# Shaping a minibinder for adenylate kinase F38B2.4

A site that mixes greasy patches, exposed backbone and many charged side chains poses a problem of matching. A binder has to cover the nonpolar surface while finding partners for the polar groups it takes away from water. Here a 64-residue, three-helix minibinder faced such a site on adenylate kinase isoenzyme F38B2.4, from Endopterygota.

Target sequence: MKTVWVVGGPGCGKGTQCDRIKKKYGFLHISSGDLLRDEVASGSERGAALQELMSKGLFVSTDIVLELIKEKMDKAESEGLTKIGFLIDGYPRELDQGLLFEKKVCTVDLILFFDVSNDTMTKRLLSRGKSSGRADDNADAIKKRIEIFNEKNDKIIEHYKDKVVRINAEGSVDDVFQEACKALDRLLAN

Starting binder: QSLERLSEEMRAAAAENFDPAREVLKEKYGFTDEEIEAMFEEFADNPENFLEAYFEFYMDYFIE

Predicted complex (target, then binder):
């Protein structure tokens, strides 16, 4: 089983690429944000506890997110839902999360980094804003959000540099997909 | 619990008071009060995408 992390900032097209990769190769796509949301919506005891933390603006433990990911991976293995491995989307978002995943779940085999410029990320985040009354403050917030993403992501990329394939994600969906396929074909040849 | 009800509950919580989250955003990440209000107003202005945006916000800043 191969474990692939997918990283990239707003506007990088991760969702579209993950869908295409899943269809071509048969990876099980695990979206960490979707796992968290689905657990909260499920009405489970853990979901209710998560909702209470999030409703109060409190931290959610990395351990809980890893439990959700590992449970999904373990269930998929026991049910034979993939012959290839896992595509982990939205986790890690900082280096400590990656280190903890490798300690508690498994080692990563490949990191697909869908790289886009700050300008592309800015345009994506501005297109979501609808309030003109806060335009200057929104632009300032967006700049800080991108700086924080870059600071966290750069540490992941540097630590794992021997496992990272950087893909210029400014191109067409097809061109970006071809580059992702080259990396995955190399991974699976081993 | 329906995703609509969850969205309403979490929007109400975000609109009412997030003092712990605001302090983290200011102290750890350097946001101003005005910038935080602009971010939360963006969430409120997009109710159809609120849950996705809110959970991504949590994944970015509040997983520890």
């Amino acid at each position: 089983m191969k474990t692939v992390w997918v990283v990239g900032g707003p506007g990088c097209g991760k969702g579209t690429q993950c869908d295409r990769i899943k269809k071509k190769y048969g990876f099980l796509h695990i979206s960490s944000g979707d796992l968290l949301r689905d657990e909260v919506a499920s009405g489970s005891e853990r979901g209710a506890a998560l909702q209470e933390l999030m409703s109060k603006g409190l931290f959610v433990s990395t351990d809980i997110v890893l439990e959700l990911i590992k449970e999904k991976m373990d269930k998929a293995e026991s049910e034979g839902l993939t012959k290839i491995g896992f595509l982990i989307d939205g986790y890690p978002r900082e280096l400590d999360q990656g280190l903890l995943f490798e300690k508690k779940v498994c080692t990563v085999d490949l990191i697909l980094f869908f790289d886009v410029s700050n300008d592309t990320m800015t345009k994506r985040l501005l297109s979501r804003g609808k309030s003109s009354g806060r335009a200057d403050d929104n632009a300032d917030a967006i700049k800080k959000r991108i700086e924080i993403f870059n600071e966290k992501n750069d540490k992941i990329i540097e630590h794992y540099k021997d496992k990272v394939v950087r893909i210029n994600a400014e191109g067409s969906v097809d061109d970006v997909f071809q580059e992702a396929c080259k990396a995955l074909d190399r991974l699976l040849a081993n | 619990q329906s995703l609509e009800r969850l969205s309403e509950e979490m929007r109400a919580a975000a609109a009412e008071n997030f003092d712990p989250a605001r302090e983290v955003l200011k102290e750890k990440y350097g946001f101003t009060d005005e910038e935080i209000e602009a971010m939360f107003e963006e969430f409120a202005d997009n109710p159809e995408n609120f849950l996705e945006a809110y959970f991504e916000f949590y994944m970015d800043y509040f997983i520890e």

All structures and binding effects below were predicted by a model, and none was measured in an experiment. Each mutant was built on the best design so far, called the template, and compared with it. Target residues are labelled as such, and all others belong to the binder.

## E to D at position 41

In the second helix, E41 lay against target R134 and formed a salt bridge with it. The mutant performed on a par with the template in silico and was not kept. D41 preserved both the packing and the bridge, so a shorter acid apparently reached far enough.

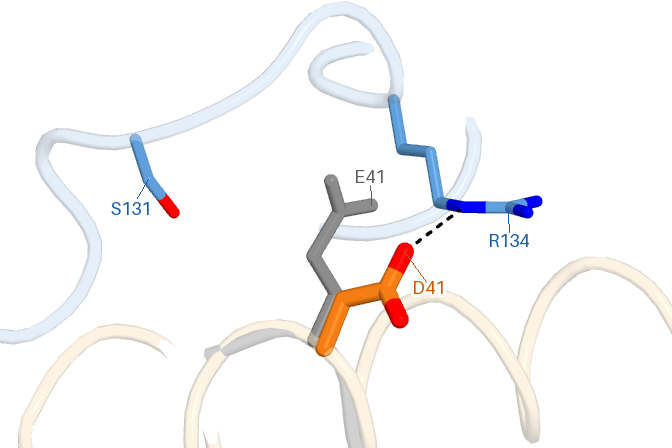
E to D at position 41 is shown near target S131 and R134, with the old side chain gray, the new one orange and target residues blue. The close-ups each come from a single predicted structure, whose polar contacts are dashed; the text counts only contacts that most of the models share.

## Y to F at position 29

Y29, in the first helix, rested on target I148 and K152 and hydrogen-bonded to the lysine. Removing its hydroxyl made no appreciable difference in silico, and the template stayed. F29 still touched target I148 but lost target K152, suggesting that this hydrogen bond contributed little.

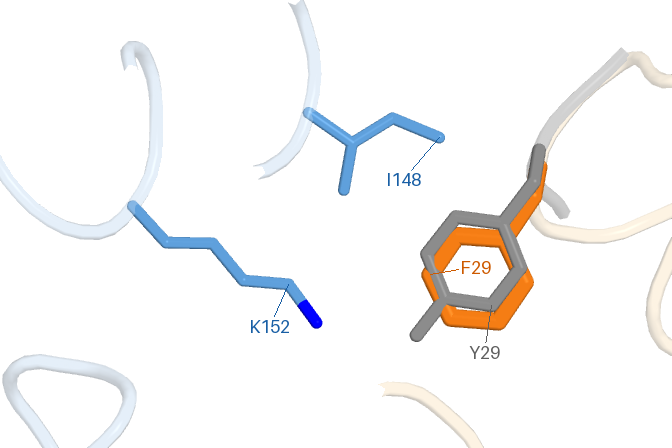
Y to F at position 29 is shown with target I148 and K152.

## F to S at position 31, E to D at 41, M to F at 59, F to H at 62

The loop residue F31 covered target A141, K144, R145 and I148, while E41 paired with target R134. M59, in the third helix, touched target R93. In the tail, F62 lay on target F59 and bonded backbone to backbone with target V60.

This mutant underperformed badly in silico, and the model could not place it reliably. Since D41 had been tolerated alone, suspicion fell on the other replacements, two of which gave up phenylalanine packing.

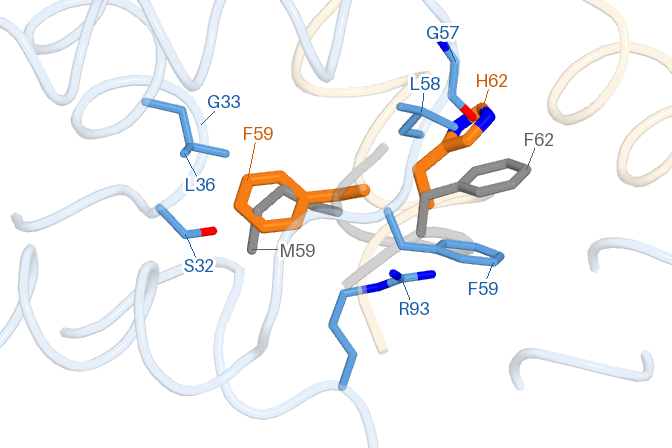
M to F at position 59 and F to H at 62 are shown near target L36, F59 and R93.

## A to F at position 21

A21, in the first helix, sat against target G57, and their backbones shared a hydrogen bond. The phenylalanine mutant outperformed the template in silico and took its place.

F21 stayed on target G57, though without that bond. Elsewhere, N17 bonded to the backbone of target S55, E37 paired with target R134, and E42 reached the backbone of target K130, while some packing by F18, P20 and Y29 disappeared. Glycine leaves room for a ring to lie close, which may have settled the binder into a more favorable position.

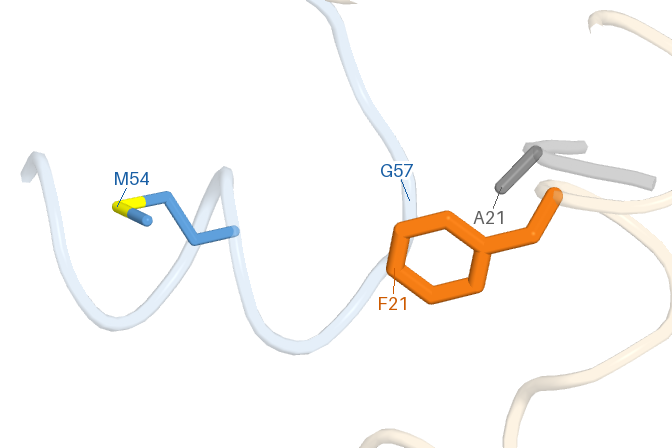
A to F at position 21 is shown with target M54 and G57.

## F to L at position 21, E to K at 37, D to L at 45, N to L at 46

F21 lay on target G57, and E37 formed a salt bridge with target R134. Around the end of the second helix, D45 grazed target K130 and S131, and N46 leaned on target K130.

In silico, the combination underperformed the template and was dropped. L21 still met target G57 and L45 brushed the target, but K37 and L46 found no stable partner. Putting a positive charge where an acid had paired with arginine was one plausible cost among several.

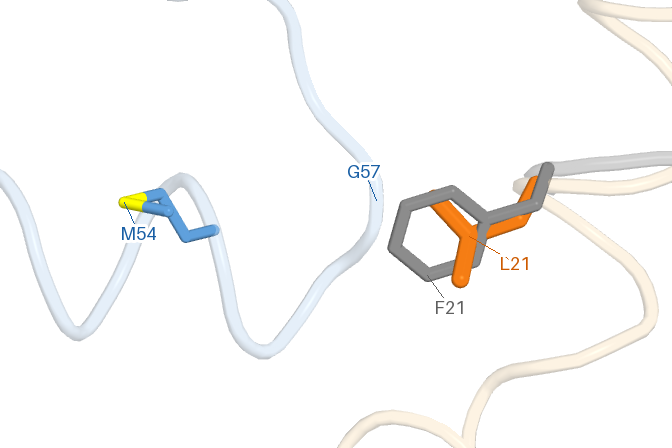
F to L at position 21 is shown with target M54 and G57.

## L to Y at position 3, P to V at 20, Y to F at 54, E to D at 56

In the first helix, L3 only skimmed target A41, as P20 did target K56 and G57. In the third, Y54 rested on target M54, and E56 held target R93 through a salt bridge and a backbone hydrogen bond.

Together these replacements outperformed the template in silico, and all four were carried forward. Y3 packed against target R37 and A41 and hydrogen-bonded to target D38. V20 settled on target G57, F54 made only faint contact, and D56 kept both links to target R93. The tyrosine's new contacts offered an appealing explanation, although valine also suits a helix better than proline, and no replacement was tested alone.

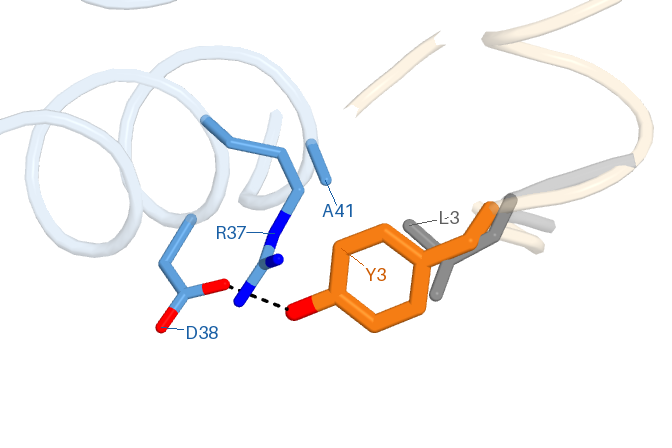
L to Y at position 3 is shown with target R37, D38 and A41.

## F to Y at position 31, E to W at 35, F to G at 54, D to T at 56

F31 covered target K144, R145 and I148, and E35 touched target A141 and the like-charged target D140. F54 skimmed target M54, while D56 paired with target R93.

The mutant underperformed by a wide margin in silico, with no dependable binding arrangement. Threonine could not supply the salt bridge, glycine may have weakened the helix, and the larger residues may have crowded the interface.

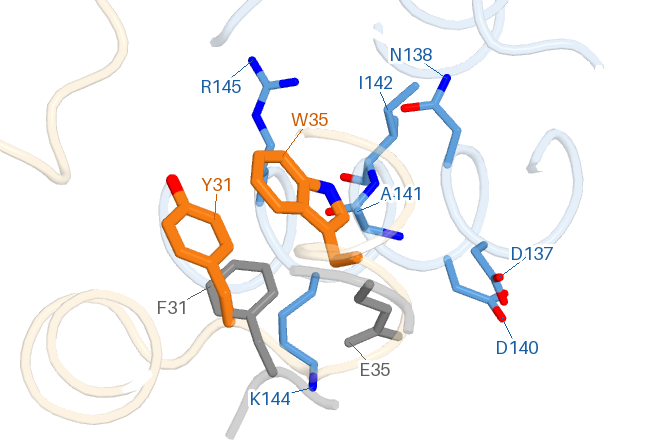
E to W at position 35 and F to Y at 31 are overlaid on the template's pose near target D140, A141, K144 and R145.

## Y to A at position 3, A to D at 14, F to H at 55, I to T at 63

Y3 engaged target R37, D38 and A41, and A14 just reached target S55. F55 nestled among target L36, R37, V40 and M54, while I63 lay against target V60, T62 and V65.

A large drop followed in silico, the mutant underperforming the template and lacking a trustworthy pose. Each replacement shrank a side chain or made it more polar, so lost hydrophobic contact was a likely cause.

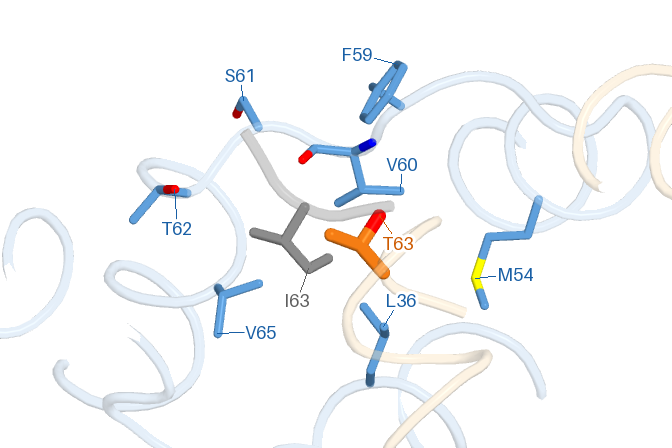
I to T at position 63 is overlaid on the template's pose near target V60, T62 and V65.

## Q to V at position 1, Y to Q at 3, M to N at 59, E to N at 64

Q1 touched target A41, beside the contacts of Y3 with target R37, D38 and A41. M59 now reached target S32, V65 and R93. E64 lay on target F59 and bonded to the backbone of target V60.

This set also underperformed severely in silico, and its position on the target was uncertain. Trading the ring at 3 and the methionine at 59 for polar amides may have weakened two separate patches.

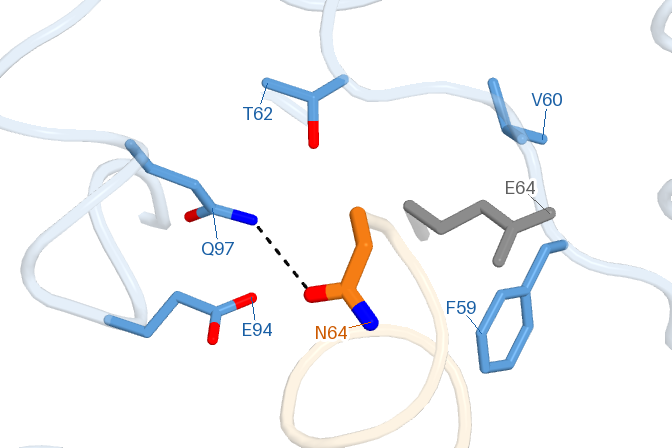
E to N at position 64 is shown near target F59, V60 and T62.

## D to F at position 56

D56 held target R93 by a salt bridge and a backbone hydrogen bond. With this single replacement, the mutant underperformed drastically in silico, and no convincing complex emerged. Both glutamate and aspartate had served here, so the loss of negative charge probably mattered, though the ring's bulk may have contributed.

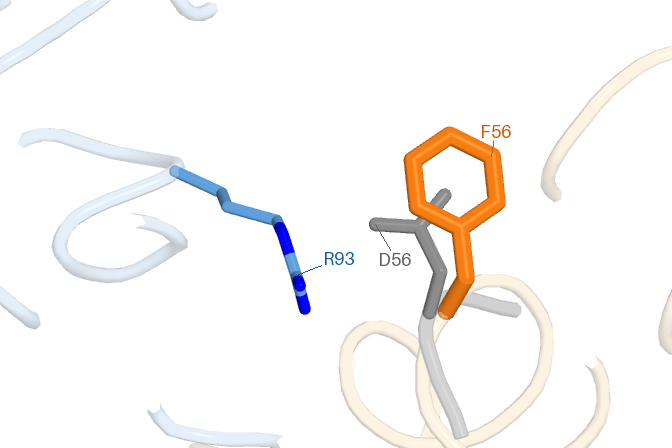
D to F at position 56 is shown with target R93.

## F to S at position 21, E to D at 41, D to S at 60, F to L at 62

F21 lay on target G57, and E41 met target S131 and R134. D60 formed a salt bridge with target R93 and a backbone hydrogen bond to target K152. F62 covered target G57 and F59 and bonded to target V60.

The result underperformed the template heavily in silico. S21 hydrogen-bonded to the backbone of target G57, D41 kept its bridge, and S60 exchanged its bridge for a hydrogen bond. L62 held target F59 and V60 but left target G57. The new polar contacts apparently could not compensate for the missing rings and charge.

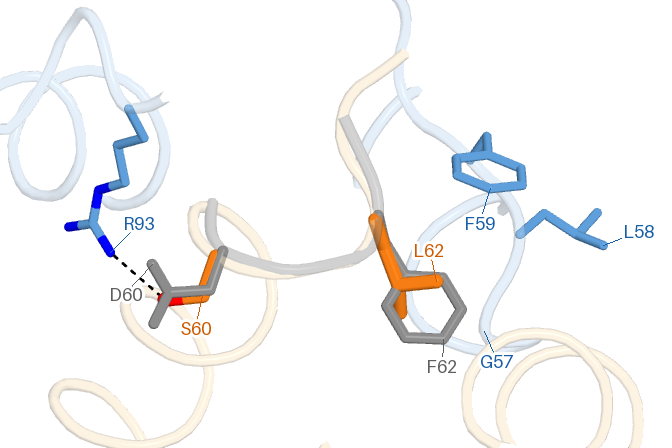
F to L at position 62 and D to S at 60 are shown near target G57, F59 and R93.

## F to E at position 55, Y to F at 61, I to V at 63, E to Q at 64

F55 packed among target L36, R37, V40 and M54, and Y61 touched target I148. I63 met target V60, T62 and V65, while E64 engaged target F59 and V60.

In silico, this mutant greatly underperformed. E55 gained a salt bridge with target R37 but abandoned the surrounding nonpolar residues, and V63 touched only target T62. F61 and Q64 kept their partners and added target R145 and T62, respectively. Placing a charge on a greasy patch seemed the likeliest cost, though it was not isolated.

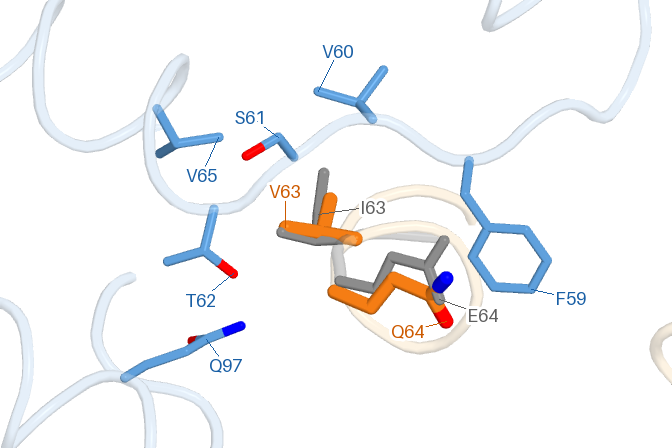
I to V at position 63 and E to Q at 64 are shown near target F59, V60, T62 and V65.

## N to F at position 17, Y to R at 29, F to R at 62, E to P at 64

N17 bonded to the backbone of target S55 and touched target K56. Y29 engaged target I148 and K152. F62 and E64 both lay on target F59 and bonded to the backbone of target V60.

The template won easily, as the mutant underperformed sharply in silico and could not be positioned with any certainty. Arginines may have been poor substitutes for rings on nonpolar surface, and proline lacks a backbone NH to donate.

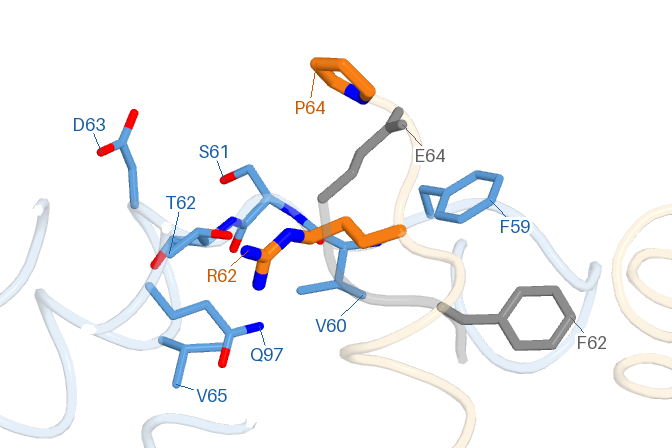
F to R at position 62 and E to P at 64 are overlaid on the template's pose near target F59, V60 and T62.

## Y to F at position 3, E to K at 9, N to I at 17, E to P at 64

Each original residue made a hydrogen bond: Y3 to target D38, E9 to target Q51, N17 to the backbone of target S55, and E64 to that of target V60.

Replacing them gave a mutant that underperformed markedly in silico. F3, I17 and P64 still packed on the target, and K9 grazed target Q51, but those hydrogen bonds were gone. P64 made a backbone bond to target T62 instead. The combined loss of polar pairing may explain the decline.

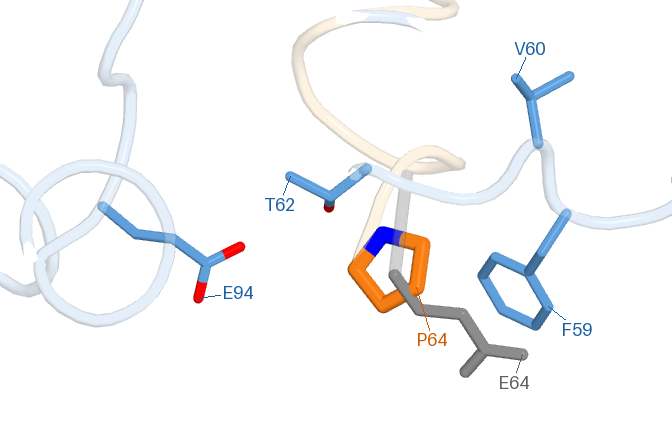
E to P at position 64 is shown near target F59, V60 and T62.

## I to V at position 63

I63 lay against target V60, T62 and V65. The valine mutant matched the template in silico, and isoleucine was retained. V63 lost target V60 but kept the other contacts, so a smaller hydrophobe seemed sufficient. This pointed away from V63 as the sole cause of the earlier drop alongside E55.

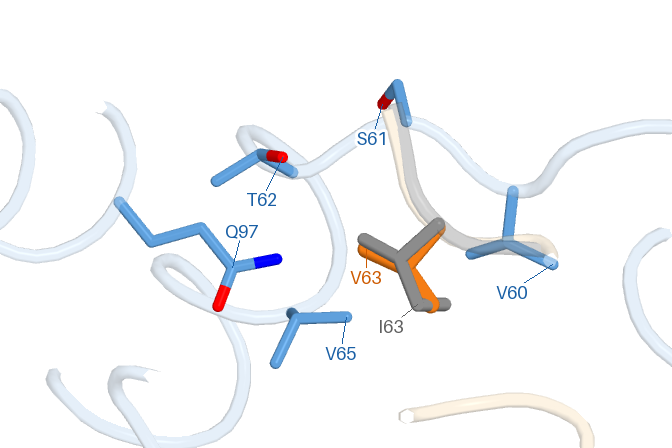
I to V at position 63 is shown with target V60, T62 and V65.

## D to E at position 60

D60 packed and paired with target R93 and made a backbone hydrogen bond to target K152. Lengthening it left performance essentially unchanged in silico, so the template stood. E60 formed salt bridges with both residues, but Y29 lost its bond to target K152, perhaps offsetting the gain.

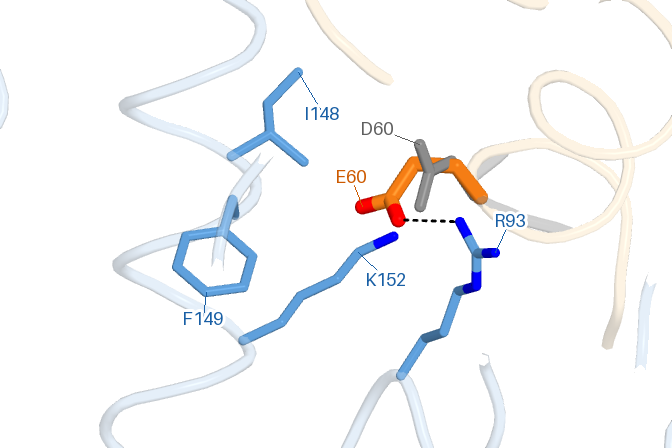
D to E at position 60 is shown near target R93 and K152.

## E to H at position 34

E34, in the second helix, touched target D137. The mutant neither outperformed nor underperformed in silico and was set aside. H34 made the same contact, and removing an acid beside an acid brought no evident benefit.

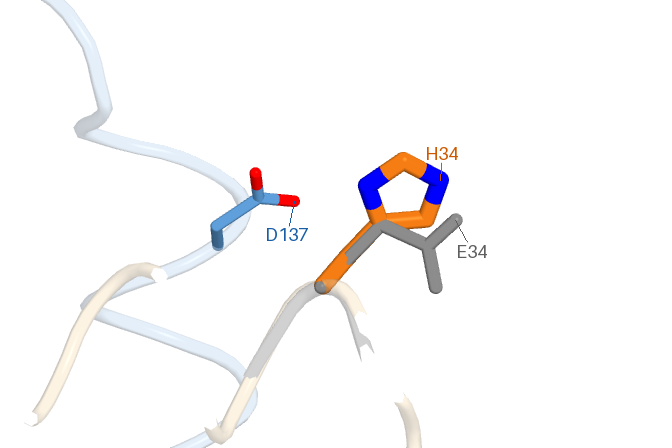
E to H at position 34 is shown with target D137.

## E to S at position 41

E41 rested on target S131 and R134, forming a salt bridge with the latter. In silico, serine finished level with the template, which was kept. S41 still touched target R134 without the bridge, and E42 gained a hydrogen bond to target N138. The bridge seemed dispensable, possibly because E37 also paired with that arginine.

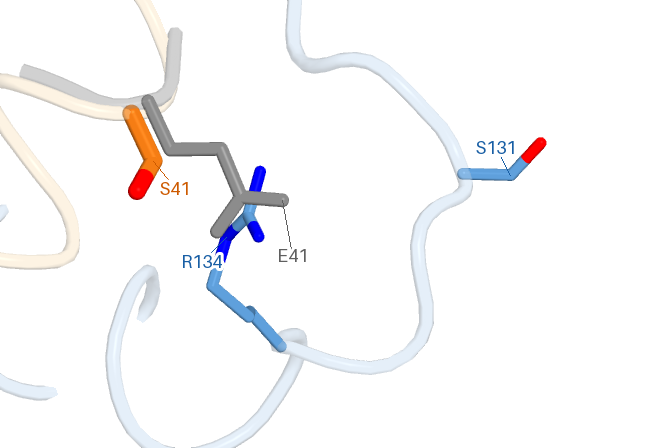
E to S at position 41 is shown with target S131 and R134.

## What this target wants from a binder

The best design carried L to Y at position 3, P to V at 20, A to F at 21, Y to F at 54 and E to D at 56. It far outperformed the starting binder in silico, with a confidently predicted interface.

Final binder: QSYERLSEEMRAAAAENFDVFREVLKEKYGFTDEEIEAMFEEFADNPENFLEAFFDFYMDYFIE

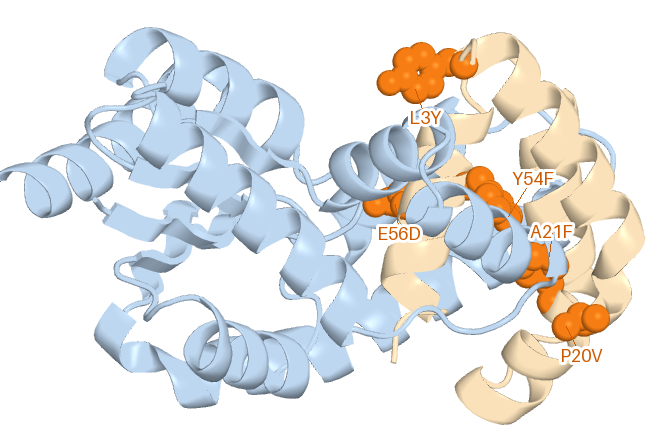
The final complex shows the target in pale blue, the binder in pale orange and side chains changed from the start as orange spheres.

The clearest predicted preferences, each supported by a single replacement, were for phenylalanine over alanine at 21, against target G57, and for an acid over phenylalanine at 56, facing target R93.

Combined mutants gave less direct evidence. They favored tyrosine at 3 beside target R37 and D38, and hydrophobic side chains at 31, 55, 59 and 62 to cover the patches around target I148, L36, V65 and F59. They also supported keeping acids at 37 and 60, the hydrogen bonds of E9 and N17, and the tail's backbone pairing with target V60. Positions 29, 34, 41 and 63 tolerated the single replacements tried, and 60 accepted either acid.

Overall, the predictions favored close nonpolar packing with acids placed beside target R93. They argued against putting polar or charged groups on the greasy patches, introducing proline at 64, or assuming that an extra salt bridge must improve a design.